Engineer: The target is molybdopterin adenylyltransferase: MNIAILSISDTRSPDNDASGQKLAELAGELGNVISREIVTDDAAAISAALIRICDGGDTDCVLTTGGTGFADRDNTPEATRAVIEREAPGIAEAMRRETARFTPYAMLSRAVSGIRGRTLIVNFPGSTKAVEECFEVIRPVLKHAVELLSGRTAH

The starting minibinder is: MKLDITAEEFDNMTPEEKKEYGEFARALVKRSAEYMDLDVEKMSDEELENYGFNMIKYMLEVLDKKTINEIAEVTAKELEKERERKR

How does it sit?

Analyst: Every structure and binding outcome here is a prediction, with no measurements behind it. On binder helix 2, Tyr35 lies against target Ala106, Pro125 and Ala130. Helix 3 covers target Phe70 and Leu108, while helix 4 runs along target Pro104, Tyr105 and Met107.

Engineer: The first mutant changes binder Tyr51 to Phe and Met55 to Phe, on helix 3. Tyr51 touches target Phe70 and Ala71 and hydrogen-bonds to the Phe70 backbone; Met55 touches target Phe70 and Leu108. Is it worse at binding than the start?

Analyst: Yes, it is predicted to be far worse. No reliable bound arrangement emerges, so contacts cannot explain the result or separate the changes. The start remains the running best.

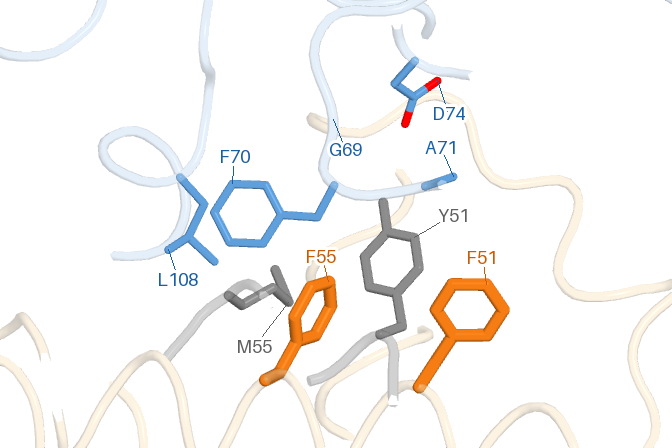
Tyr51 to Phe and Met55 to Phe near target Phe70, Ala71 and Leu108, with old side chains gray, new ones orange and target residues blue. Dashes in these pictures mark polar contacts in a single prediction; only those that persist from model to model count as bonds in the text.

Engineer: Binder Tyr35 also hydrogen-bonds to target Thr99 and Ser127, and helix 4's Thr75 to target Tyr105. Tyr35 to Ser with Thr75 to Leu would impair recognition. True?

Analyst: True, predicted recognition suffers. Both new residues only graze the target, and those hydrogen bonds disappear. Binder Glu78 picks up a bond to target Tyr105, apparently too little to replace the lost ring and polar contacts.

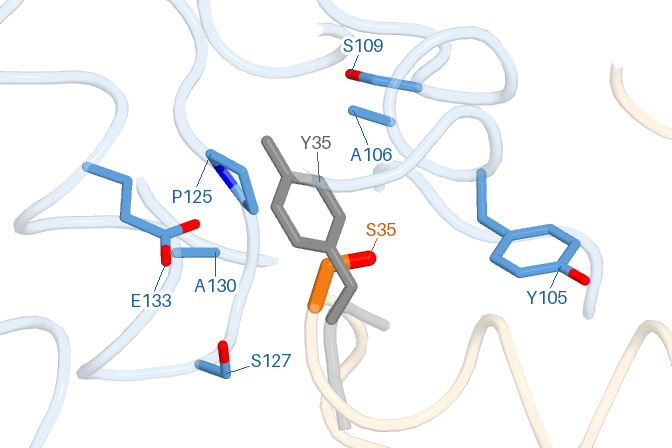
Tyr35 to Ser beside target Ala106, Pro125, Ser127 and Ala130.

Engineer: On helix 3, Asn54 rests against target Phe70. Can you tell me whether Asn54 to Lys improves or worsens binding?

Analyst: It improves predicted binding and becomes the running best. Lys54 keeps that contact and adds a salt bridge to target Asp72, probably because its long, positively tipped chain can span ring and acid. Elsewhere, binder Asp64 gains a salt bridge to target Arg97.

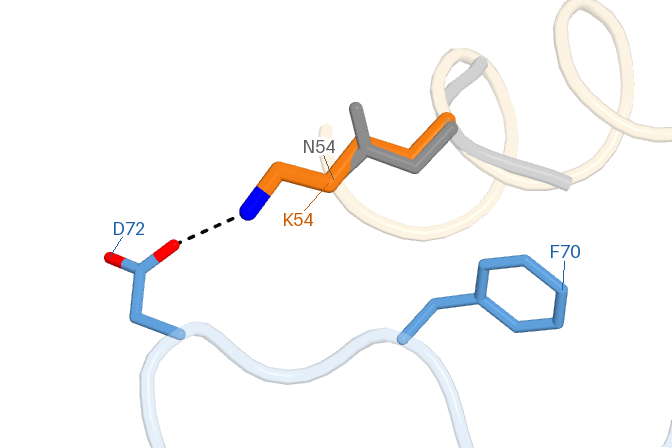
Asn54 to Lys beside target Phe70 and Asp72.

Engineer: Leu63, in a binder loop, touches target Met107. Does Leu63 to Val make it bind better?

Analyst: No, it is expected to bind worse. Val63 only brushes target Met107 and Leu108, and binder Asp64 loses its salt bridge. Valine seems too short for this hydrophobic patch.

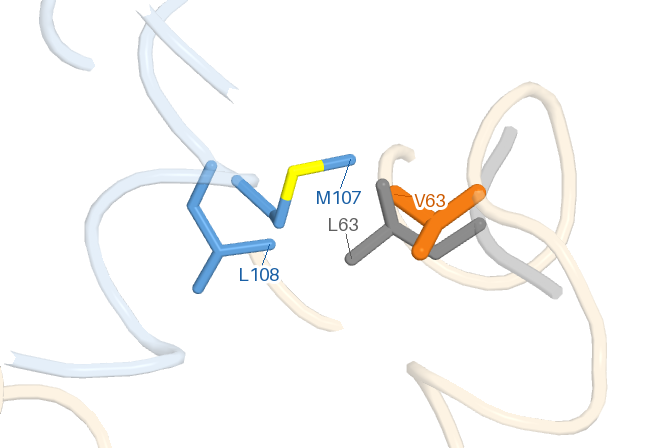
Leu63 to Val near target Met107 and Leu108.

Engineer: Back to the binder pair touching target Phe70, Ala71 and Leu108. What's the likely effect of Tyr51 to Arg with Met55 to Ile?

Analyst: Likely a loss in binding. Both replacements keep their contacts, including the backbone hydrogen bond, but binder Lys54 leaves target Phe70 and binder Asp64 loses its bridge. The new shapes may disturb nearby packing, though neither change can be blamed alone.

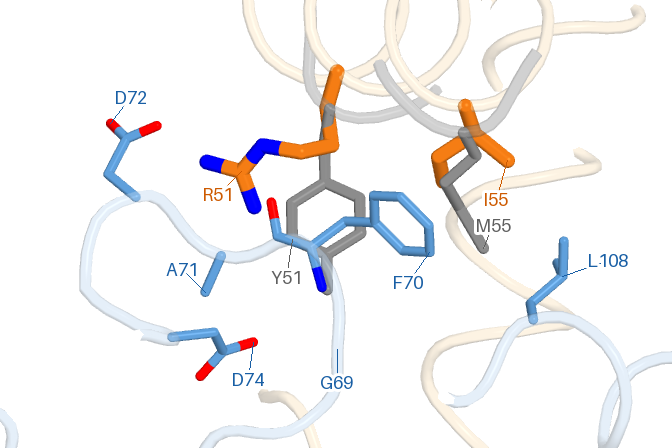
Tyr51 to Arg and Met55 to Ile around target Phe70, Ala71 and Leu108.

Engineer: Binder Glu34, on helix 2, has a backbone hydrogen bond with target Ser127. In the following loop, Asp37 touches target Gly126 and forms a salt bridge with target Arg12. Could Glu34 to Gln with Asp37 to Asn weaken the interaction?

Analyst: Unlikely; it is predicted to stay similar. Gln34 keeps the backbone bond, and Asn37 lies against target Gly126 and Ser127 without the bridge. These charges appear dispensable, but the mutant is not carried forward.

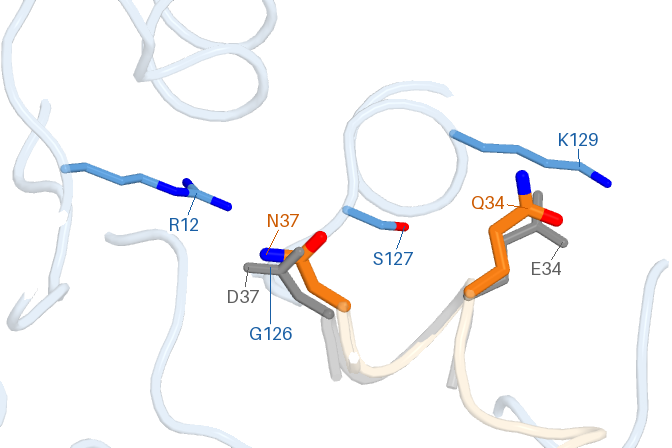
Glu34 to Gln and Asp37 to Asn near target Arg12, Gly126, Ser127 and Lys129.

Engineer: On helix 2, Ala27 has no lasting target contact and Arg31 leans on target Tyr105. Is the mutant with Ala27 to Met and Arg31 to Gln worse than the running best?

Analyst: No, its computed binding is better, and both changes are kept. Gln31 still meets target Tyr105, and Met27 finds no steady partner. The contacts don't explain the gain or show which change supplies it.

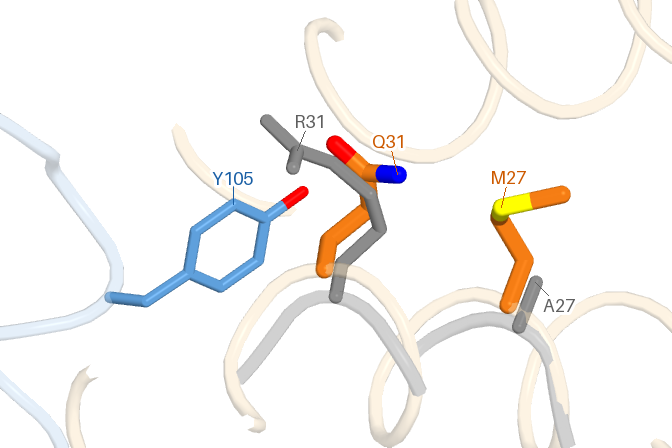
Ala27 to Met and Arg31 to Gln with target Tyr105.

Engineer: On helix 4, Thr67 touches target Met107, and Ile71 touches target Pro104, Tyr105 and Leu108. Thr67 to Asn with Ile71 to Tyr would impair recognition. True?

Analyst: True, and the predicted loss is large. Asn67 disengages. Tyr71 touches target Met107 and Pro104, hydrogen-bonding to the latter's backbone, but leaves target Tyr105 and Leu108. Binder Met55, Leu63 and Val74 also lose contacts. The bulky ring may unsettle the hydrophobic packing, although Asn67 could contribute.

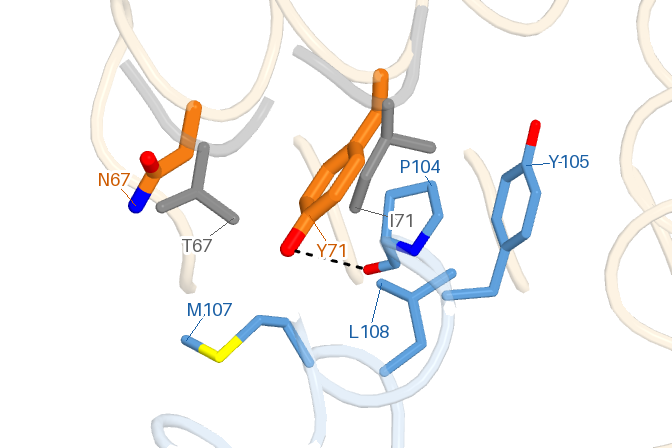
Thr67 to Asn and Ile71 to Tyr near target Pro104, Tyr105, Met107 and Leu108.

Engineer: Lys65, also on helix 4, makes no consistent target contact. Does Lys65 to Glu improve or worsen binding?

Analyst: Neither; the prediction looks neutral. Glu65 has no steady target partner either, presumably why reversing the charge matters little. The running best keeps lysine.

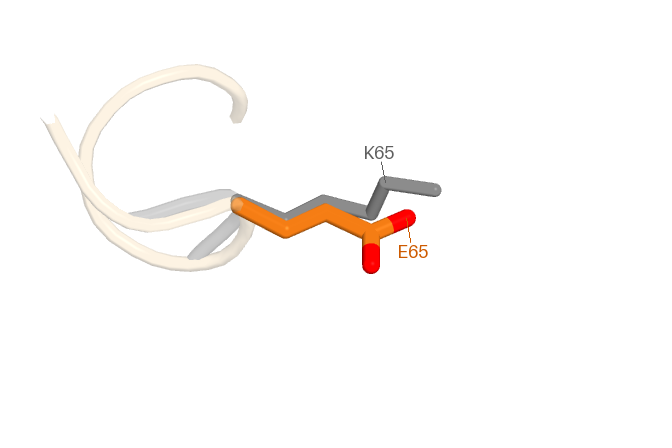
Lys65 to Glu, with no target residue near enough to draw.

Engineer: Take Tyr51 to Phe alone, where the binder's tyrosine hydrogen-bonds to the backbone of target Phe70. Does that bind better?

Analyst: No, it is predicted to bind far worse. Phe51 still touches target Phe70 and Ala71, but without a hydroxyl the hydrogen bond is gone. Binder Lys54 also slips off target Phe70, and binder Glu34 off target Lys129. That bond probably anchors the helix, consistent with the milder loss in the arginine mutant that kept it.

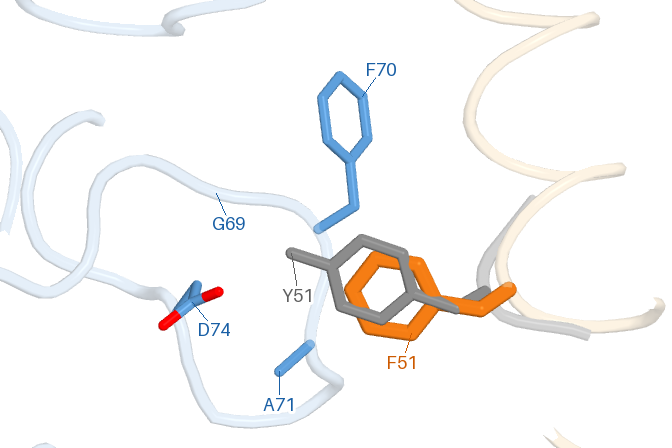
Tyr51 to Phe beside target Gly69, Phe70 and Ala71.

Engineer: Binder Tyr35 hydrogen-bonds to target Thr99, while binder Lys54 spans target Phe70 and Asp72. What's the likely effect of Tyr35 to Phe with Lys54 to Gly?

Analyst: A loss in binding is expected. Phe35 stays against target Ala106, Pro125 and Ala130 but cannot make the hydrogen bond. Gly54 has no salt bridge and hardly reaches target Phe70. Either loss could matter, and glycine may also loosen the helix.

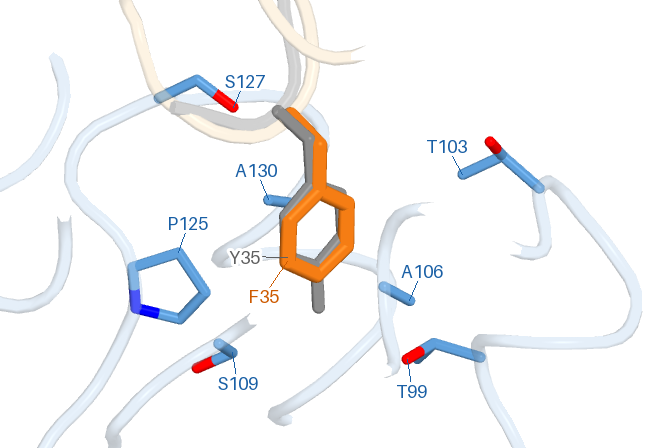
Tyr35 to Phe among target Thr99, Ala106, Pro125 and Ala130.

Engineer: On helix 3, Tyr58 lies against target Phe70, Leu108 and Arg110. Could Tyr58 to Phe, with Tyr35 to His at the site by target Thr99, weaken the interaction?

Analyst: Yes, the modelled interaction weakens. Phe58 keeps its contacts, whereas His35 touches target Thr103 and Ala106 and gives up Thr99, Pro125 and Ala130. That suggests histidine is too small to stand in for tyrosine, though its effect isn't isolated.

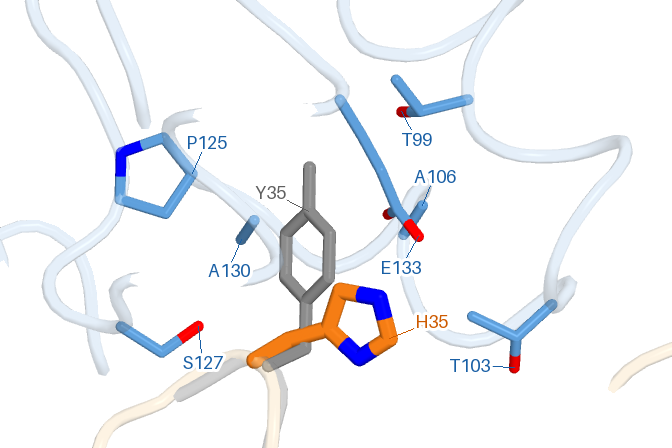
Tyr35 to His among target Thr99, Thr103, Ala106 and Pro125.

Engineer: Is Lys54 to Asp, replacing the binder lysine that meets target Phe70 and Asp72, worse than the running best?

Analyst: Yes, predicted binding is worse. Asp54 still touches target Phe70, but the salt bridge is lost, as is binder Glu34's contact with target Lys129. An acid near target Asp72 is probably repelled, which fits lysine's earlier advantage over asparagine.

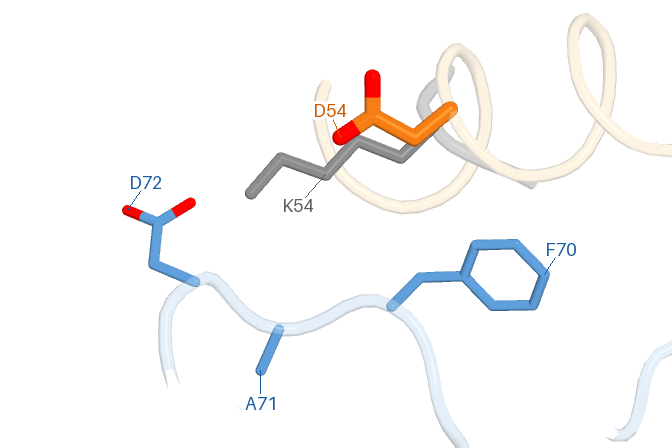
Lys54 to Asp beside target Phe70, Ala71 and Asp72.

Engineer: Binder Met55 touches target Phe70 and Leu108, and binder Ile71 touches target Pro104, Tyr105 and Leu108. Met55 to Ala with Ile71 to Leu would impair recognition. True?

Analyst: Not true; recognition is predicted to improve, and this becomes the running best. Ala55 touches only target Phe70, while Leu71 keeps isoleucine's partners. Binder Leu28, Met36 and Tyr51 gain contacts with target Leu108, Ser109 and Gly69 respectively, though binder Val74 leaves target Pro104. Together, the changes may let the helices settle more closely.

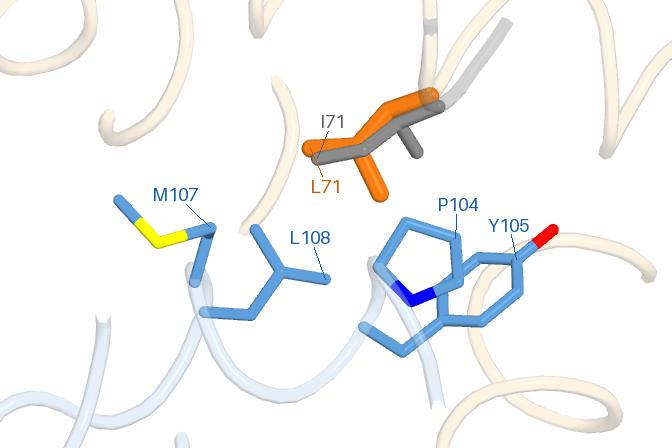
Ile71 to Leu near target Pro104, Tyr105 and Leu108.

Engineer: Can you tell me whether Tyr58 to Ile, replacing the binder ring against target Phe70, Leu108 and Arg110, improves or worsens binding?

Analyst: It greatly worsens predicted binding. There is no dependable bound structure to inspect. Since phenylalanine preserved the contacts here, a short, branched side chain probably cannot cover the surface an aromatic ring does.

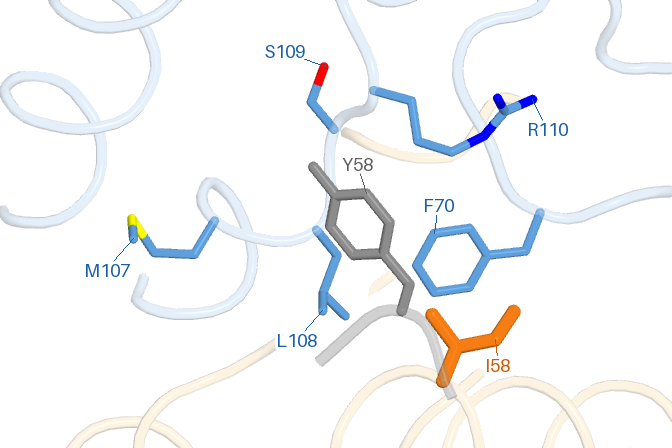
Tyr58 to Ile near target Phe70, Leu108 and Arg110.

Engineer: Binder Gln31 rests on target Tyr105. Does Gln31 to Phe make it bind better?

Analyst: No, computed binding drops. Phe31 still touches target Tyr105, and binder Tyr35 and Val74 gain contacts, but binder Thr75 loses its backbone hydrogen bond with that target tyrosine. The added ring may nudge it out of position.

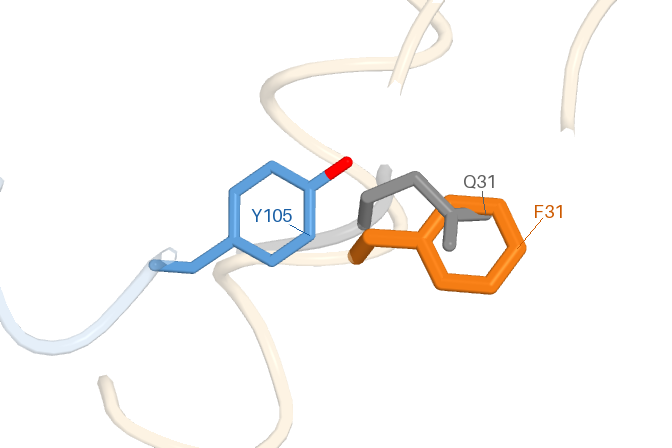
Gln31 to Phe beside target Tyr105.

Engineer: Which design comes out best overall?

Analyst: The one carrying Ala27 to Met, Arg31 to Gln, Asn54 to Lys, Met55 to Ala and Ile71 to Leu. It is predicted to bind far better than the start, with a confidently modelled interface.

Its sequence is: MKLDITAEEFDNMTPEEKKEYGEFARMLVKQSAEYMDLDVEKMSDEELENYGFKAIKYMLEVLDKKTINELAEVTAKELEKERERKR

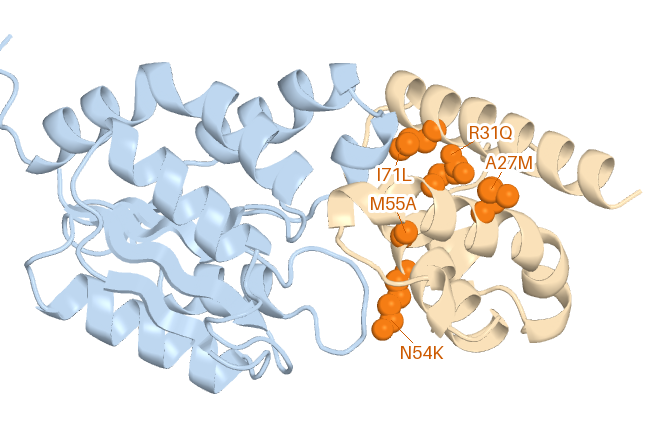
The whole final complex, with the target pale blue, the binder pale orange and side chains that differ from the start as orange spheres.

Engineer: What does this target want from a binder?

Analyst: Around target Phe70, the predictions favor binder Tyr51 with its hydroxyl on the target backbone, an aromatic ring at 58, and Lys54 reaching target Asp72. On helix 2 they favor Tyr35 bonded to target Thr99, although every replacement there comes with another change.

Along target Pro104 through Leu108, they favor well-fitted hydrophobic packing: binder Leu63, and Leu71 paired with a small Ala55. Binder Gln31, introduced with Met27, suits the position beside target Tyr105. The binder's charges at 34, 37 and 65 appear to matter little.

They argue against removing the hydroxyl at binder position 51, or placing an acid at 54, isoleucine at 58, valine at 63 or phenylalanine at 31. Tyr71 with Asn67 is also disfavored, so added bulk or a new hydrogen bond is no assurance of a predicted gain when neighboring contacts are lost.